Student: Which surface does this nanobody cover? Its target is an RNA polymerase sigma-70 region 4 domain-containing protein from Microbacteriaceae.

The target sequence is MTGIGRTMTGVADALRDVVDAYKKARRQRDEMIVAAVPVLGQHGVAEASGLSRRRVRQLLAEAEAADRQGDPQ

The starting binder is QVQLQESGGGLVQAGGSLRLSCAASGSTFNINNAGWYRQAPGKEREFVAAITRRGYAVYRDSVKGRFTISRDNAKNTVYLQMNSLKPEDTAVYYCAANTDYSSPGFSYWGQGTQVTVSS

Structure prediction before any mutation:
């Protein structure tokens, strides 16, 4: 048995940990994209992040909508 | 629409600290992105820090670890805590803000507050 193996339960836990780390990094990327638009513009953020301009616009619209739902009118 | 007023600038010795405040006012609005810029005499205005409404912050490399941007959404106020100040930090500091996330640059600017760091 290799030194990277665990029980079958342990393998599932390890996979879950990797997925959780990926999700956390994706959230951090998305938040930095929103913060950086005033500095780099939408085009500059797309270039630095490797995302399409369309995907960047989508993320910004989602962030704006989420904040409006939490705001008093 | 949105009016920004900075305060907290002044003269401080190198190694010292200052806290800048930026009060935002205007009817029925919420600040989305906010930031601080600075301009030294004879130089271009430069980015210092920005913060999203949810509190995610980005910094210019030369101030990372020394400056902290924060905000109090209930008070419509943005802060810049400046520690370990250097003479190179001497500048007029400007507060900036947007009311959306899509705009490049910042649409609203304060008048600036002078920070002078003596050696």
């Amino acid at each position: 048995m290799t030194g990277i193996g665990r029980t079958m339960t342990g393998v599932a836990d390890a996979l879950r940990d990797v997925v959780d780390a990926y999700k956390k990094a994706r959230r951090q990327r998305d938040e930095m994209i929103v913060a950086a638009v005033p500095v780099l513009g939408q085009h500059g953020v797309a270039e630095a992040s490797g995302l399409s301009r369309r995907r960047v616009r989508q993320l910004l619209a989602e962030a704006e909508a989420a904040d409006r739902q939490g705001d008093p009118q | 629409q949105v009016q920004l007023q900075e305060s907290g600038g002044g003269l401080v010795q190198a190694g010292g600290s200052l806290r800048l405040s930026c009060a935002a006012s205007g009817s029925t609005f919420n600040i989305n992105n906010a930031g601080w810029y600075r301009q030294a005499p004879g130089k271009e205005r430069e980015f210092v820090a920005a913060i999203t409404r949810r509190g995610y912050a980005v910094y210019r490399d030369s101030v990372k670890g020394r400056f902290t941007i924060s905000r109090d959404n209930a008070k419509n106020t943005v802060y810049l805590q400046m520690n370990s100040l250097k003479p190179e930090d001497t500048a007029v500091y400007y507060c900036a803000a947007n009311t959306d996330y899509s705009s490049p640059g910042f649409s609203y600017w304060g008048q600036g507050t002078q920070v002078t760091v003596s050696s």

Tutor: It covers a mostly helical surface, with a nonpolar patch formed by target Met32, Val34, Ala35, Pro38 and Val39, and an acidic stretch around Glu64 and Asp67. Numbering is sequential along each chain, with no antibody scheme. All structures and outcomes here are computed rather than measured. Each round edits the best design so far, called the template.

Student: What is the binding consequence of changing binder Pro104 to Asp?

Tutor: Enhanced binding is predicted. This CDR3 proline only grazes target Val37, Pro38 and Gly41. Aspartate rests against Gly41 and hydrogen-bonds to the backbone of target Gln42, which plausibly anchors the loop. Asp104 enters the template.

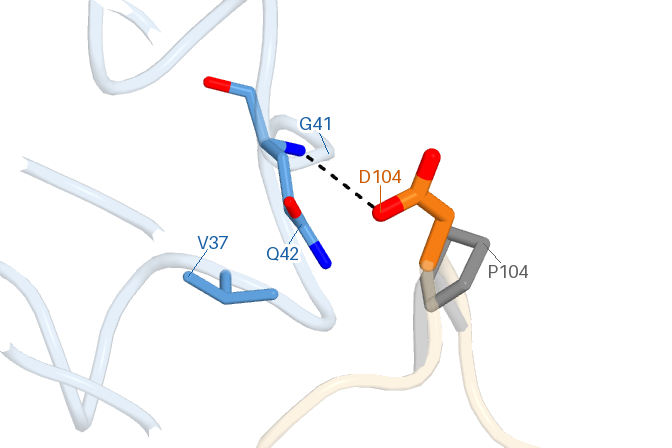
Pro104 to Asp beside target Val37, Gly41 and Gln42, with the old side chain gray, the new one orange and target residues blue. The close-ups each come from a single predicted structure, whose polar contacts are dashed; the text counts only contacts that most of the models share.

Student: If you tried Tyr56 to Phe, what would you anticipate?

Tutor: Essentially no change in predicted binding. Either ring at this CDR2 position lies against target Glu31 and Met32, so the tyrosine hydroxyl seems to add little. The template keeps Tyr56.

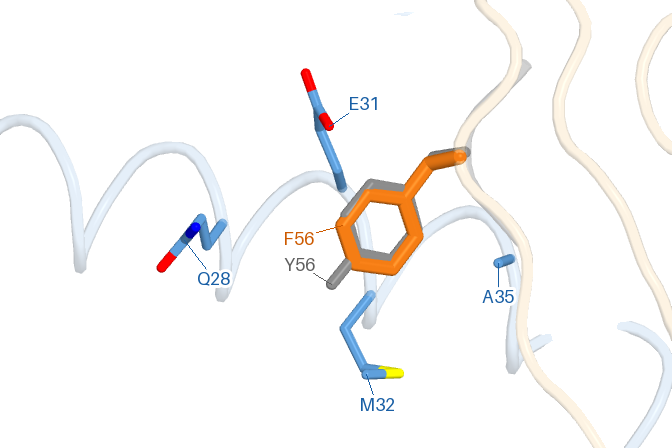
Tyr56 to Phe, with target Gln28, Glu31, Met32 and Ala35.

Student: Consider Tyr56 to Arg together with Ser102 to His. Does that raise, lower or preserve binding?

Tutor: It is predicted to preserve it. Arg56 keeps the contacts with target Glu31 and Met32 and adds a salt bridge to Glu31. In CDR3, His102 retains the backbone hydrogen bond to target Gln42 and reaches Leu60. Binder Asn30 also gains a hydrogen bond to target Asp71. These additions bring no net benefit, and the two edits cannot be judged separately. Neither is kept.

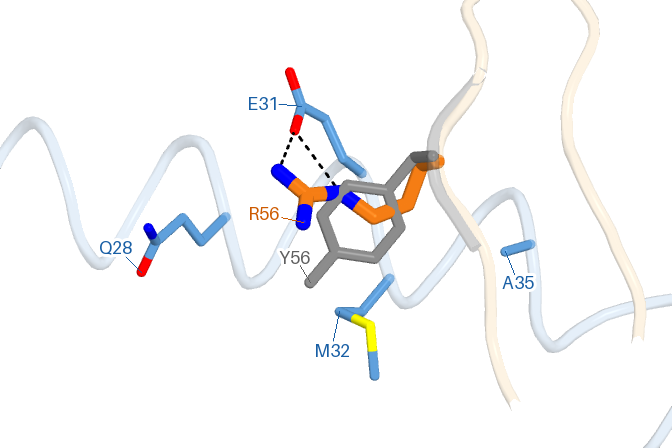
Tyr56 to Arg, with target Gln28, Glu31, Met32 and Ala35.

Student: How would you summarise the effect of Tyr101 to Glu?

Tutor: Greatly reduced binding is predicted. This CDR3 tyrosine lies against target Val34, Ala63, Glu64 and Asp67, and hydrogen-bonds to Asp67. The variant cannot be placed reliably on the target, so its contacts are unknown. A likely explanation is that it loses a broad aromatic surface while bringing negative charge toward two acidic residues. Tyr101 stays.

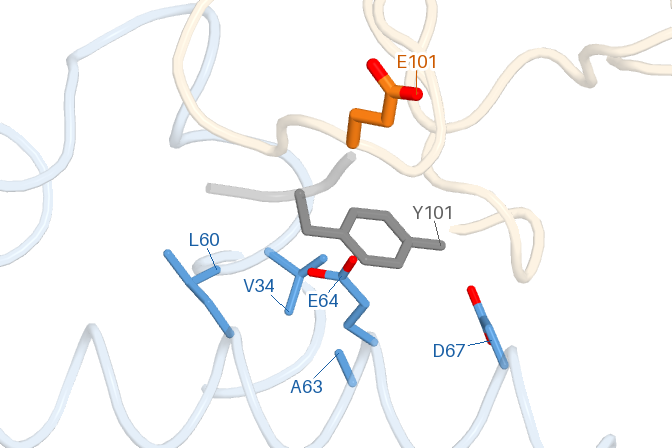
Tyr101 to Glu, laid onto the template's pose, with target Val34, Leu60, Ala63, Glu64 and Asp67.

Student: What would you expect from Ser103 to Asp?

Tutor: About the same modelled binding. Both residues merely brush target Val37 and Pro38, so this CDR3 side chain appears to have little to work with. In the variant, binder Asp100 also sits near the like-charged target Glu64, with no evident net cost. The template is unchanged.

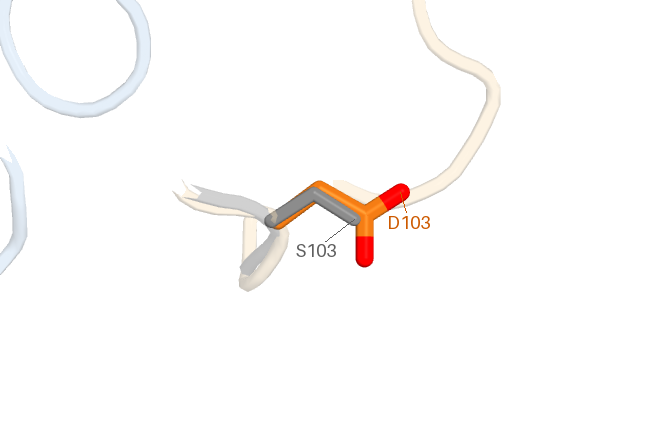
Ser103 to Asp, with no target residue close enough to be drawn.

Student: Does Gly105 to Ser raise, lower or preserve binding?

Tutor: It raises predicted binding. Glycine makes a backbone-to-backbone hydrogen bond with target Pro38, whereas serine hardly meets that residue, so the contacts do not explain the gain. Serine might restrict the flexibility of CDR3, but that is conjecture. Ser105 is carried forward.

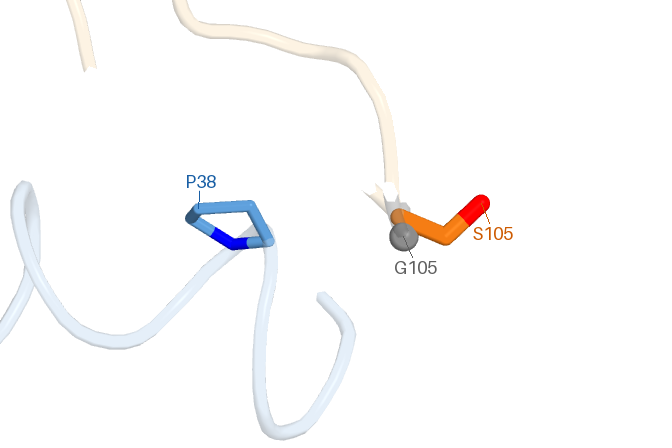
Gly105 to Ser, with target Pro38.

Student: What is the consequence of Ser102 to Phe?

Tutor: Binding is predicted to strengthen. The backbone hydrogen bond to target Gln42 survives, and the ring now settles against target Arg57, Leu60 and Ala61. Although binder Tyr101 loses contact with target Val34, covering nonpolar surface beyond serine's reach probably outweighs that. Phe102 joins the template.

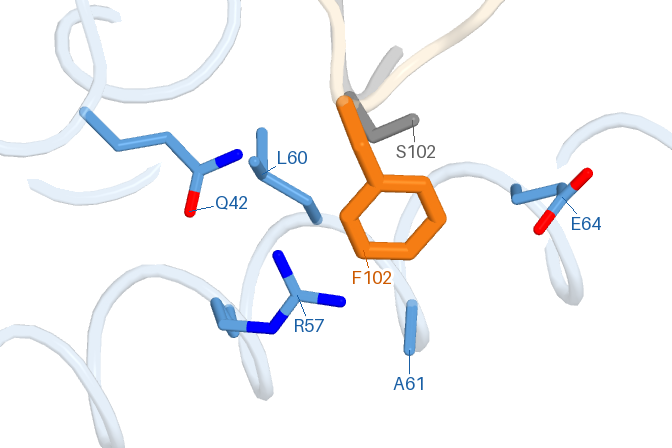
Ser102 to Phe, with target Gln42, Arg57, Leu60, Ala61 and Glu64.

Student: Suppose you combined Phe29 to Ser with Val58 to Ile. What would you anticipate?

Tutor: An improvement in computed binding. In CDR1, Phe29 touches target Gln73, while serine finds no lasting partner. In CDR2, Ile58 keeps valine's contacts with target Met32 and Ala35 and, being one carbon larger, also reaches Ala36. A fuller fit on that nonpolar patch is plausible, but neither edit appears alone, so neither can take the credit. Both are kept.

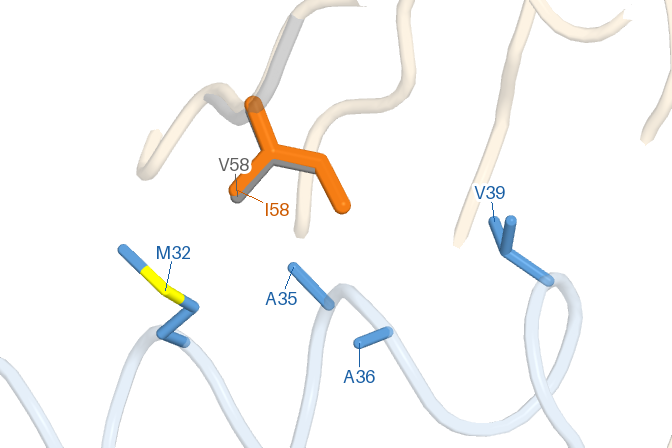
Val58 to Ile, with target Met32, Ala35, Ala36 and Val39.

Student: Consider Phe102 to Thr with Ser105 to Gly. Which way does binding go?

Tutor: The pair lowers it in the prediction. Thr102 holds the backbone hydrogen bond to target Gln42 and still touches Leu60, but gives up Arg57 and Ala61. Gly105 recovers its backbone bond to target Pro38. Each edit removes a residue that helps in an earlier round, so both may contribute. The template retains Phe102 and Ser105.

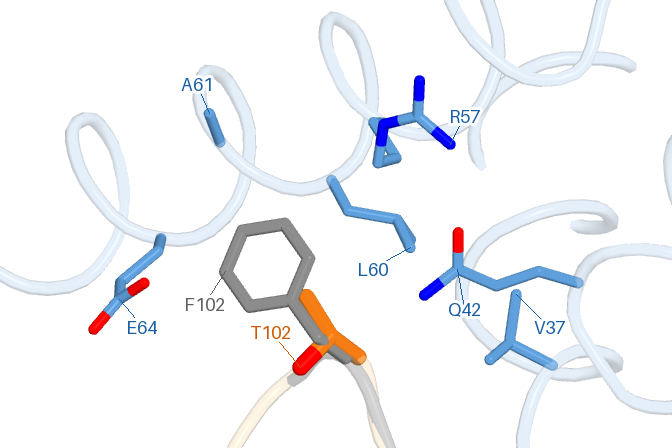
Phe102 to Thr, with target Val37, Gln42, Arg57, Leu60, Ala61 and Glu64.

Student: What does Tyr56 to Phe do on the current template?

Tutor: Predicted binding is unaltered. Phenylalanine touches target Gln28 this time, as well as the Glu31 and Met32 that tyrosine covers. The hydroxyl again looks dispensable, but removing it offers no advantage, and Tyr56 remains.

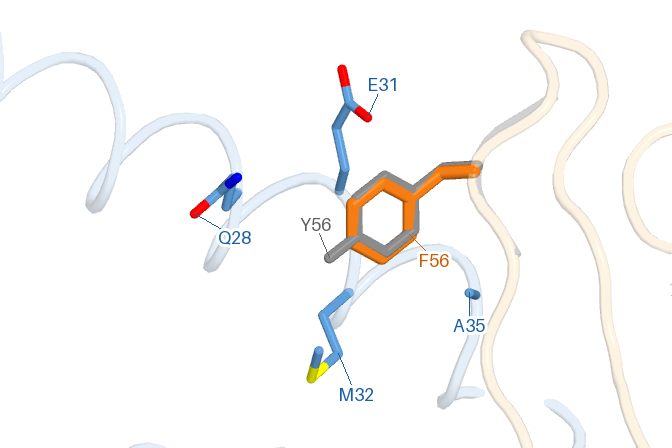
Tyr56 to Phe, with target Gln28, Glu31, Met32 and Ala35.

Student: What outcome would you expect for Asn33 to Ile?

Tutor: A decline in predicted binding. This CDR1 asparagine touches target Pro38 and hydrogen-bonds to the backbone of Val34. Isoleucine contacts target Val34, Ala35 and Pro38, but its side chain cannot make that bond. Binder Thr52 also loses touch with target Val34, while binder Arg53 and Arg54 gain salt bridges to target Asp67 and Glu31, respectively. The well-placed hydrogen bond and neighboring fit seem to be worth more than these additions. Asn33 stays.

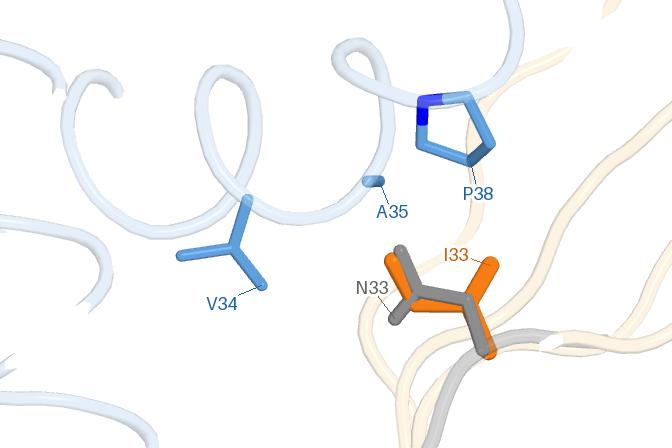
Asn33 to Ile, with target Val34, Ala35 and Pro38.

Student: Take Asn32 to Arg. Does it raise, lower or preserve binding?

Tutor: It preserves modelled binding. This CDR1 asparagine has no persistent target contact. Arginine lies along target Glu64 and Asp67 and forms salt bridges with Glu64 and Asp71, but also approaches the positive target Arg68. Meanwhile, binder Tyr101 picks up target Val34 and Leu60, and binder Phe102 trades target Arg57 for Glu64. Repulsion and the cost of stripping water from charges may cancel the gains. The edit is not kept.

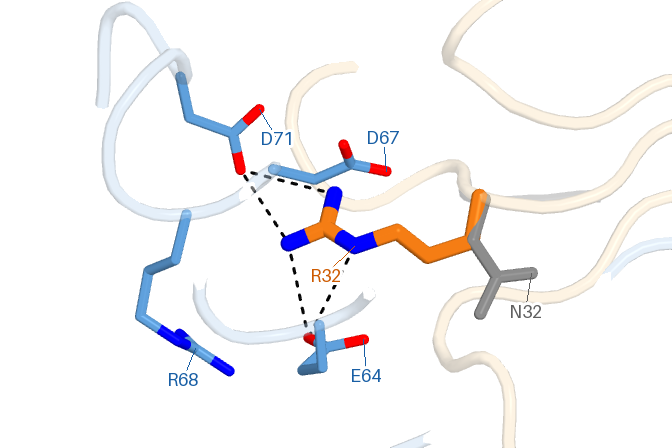
Asn32 to Arg, with target Glu64, Asp67, Arg68 and Asp71.

Student: How would you sum up Phe102 to Tyr?

Tutor: Binding is expected to be much the same. Tyrosine keeps the backbone hydrogen bond to target Gln42 and the contacts with Leu60 and Ala61. It loses target Arg57 and adds a hydrogen bond to Glu64, apparently an even exchange. The template keeps Phe102.

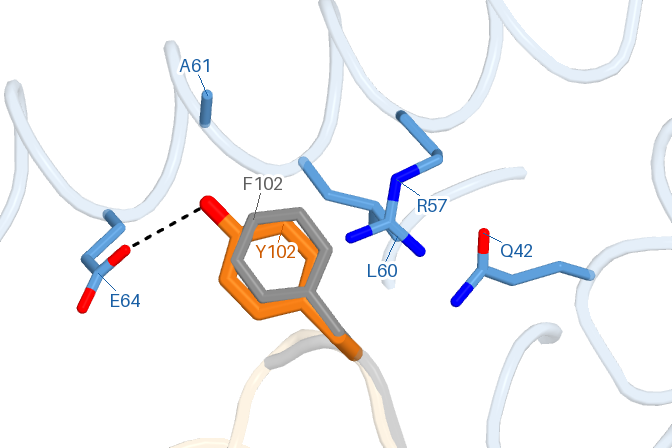
Phe102 to Tyr, with target Gln42, Arg57, Leu60, Ala61 and Glu64.

Student: If you tried Arg53 to Lys, what would you anticipate?

Tutor: Essentially no change in computed binding. Both long, positive side chains lean from CDR2 onto target Asp67, so arginine's particular head group seems unnecessary. Arg53 remains.

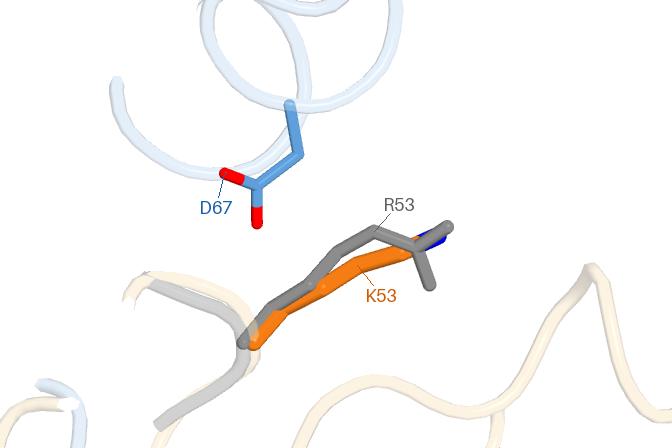
Arg53 to Lys, with target Asp67.

Student: Consider Ser105 to Met. Does binding rise, fall or hold?

Tutor: It is predicted to hold. Methionine, like serine, only skims target Pro38, so the extra bulk finds no use. That fits the idea that replacing glycine matters through the loop's backbone, without proving it. Ser105 stays.

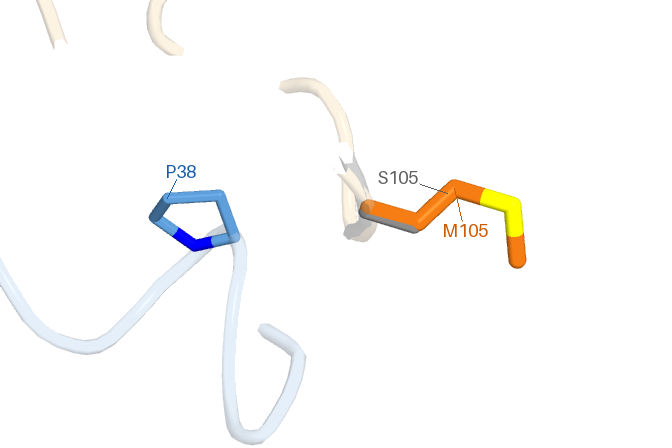
Ser105 to Met, with target Pro38.

Student: What is the binding consequence of Arg53 to Tyr?

Tutor: Essentially unaltered binding is predicted. Tyrosine rests on target Asp67 as arginine does, suggesting that this position needs no positive charge despite its acidic neighbor. The template keeps Arg53.

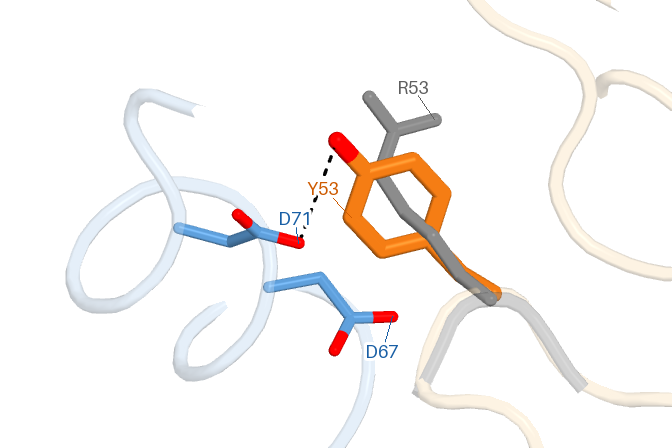
Arg53 to Tyr, with target Asp67 and Asp71.

Student: Which design is best overall?

Tutor: The one carrying Phe29 to Ser, Val58 to Ile, Ser102 to Phe, Pro104 to Asp and Gly105 to Ser. It is predicted to bind far better than the starting design, and its interface is modelled with confidence.

Its sequence is QVQLQESGGGLVQAGGSLRLSCAASGSTSNINNAGWYRQAPGKEREFVAAITRRGYAIYRDSVKGRFTISRDNAKNTVYLQMNSLKPEDTAVYYCAANTDYFSDSFSYWGQGTQVTVSS

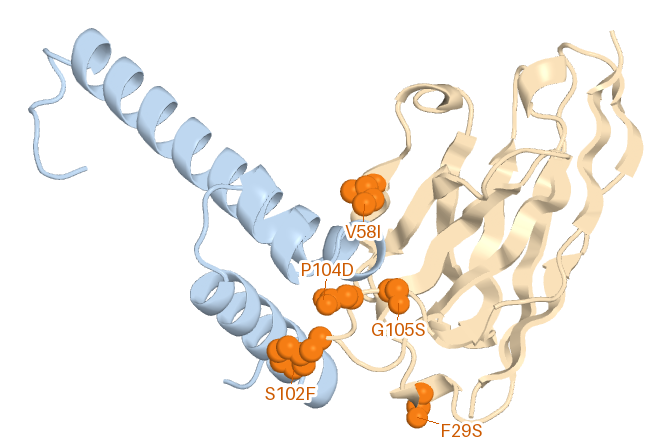
The whole final complex, with the target pale blue, the binder pale orange and side chains that differ from the start as orange spheres.

Student: So what does this target want from a binder?

Tutor: The predictions favor two aromatic residues in CDR3: Tyr101 against target Ala63, Glu64 and Asp67, and Phe or Tyr at 102 over target Leu60 and Ala61. They also favor short polar side chains that bond to the target's backbone, as binder Asn33 does at Val34 and binder Asp104 at Gln42. At binder position 105, serine does better than glycine, and methionine does about as well as serine.

Around target Met32, either Tyr or Phe suits binder position 56, and Ile58 is favored, though only as a pair with Ser29. Binder Phe47, Thr52 and Phe106 cover more of the nonpolar patch, but their preferences are untested.

The predictions argue against glutamate at 101, isoleucine at 33, and threonine at 102 combined with glycine at 105. They show no net reward for extra salt bridges in these variants, and binder position 53 tolerates losing its charge, so close fit and hydrogen bonds to the backbone look more useful here than added charge pairs.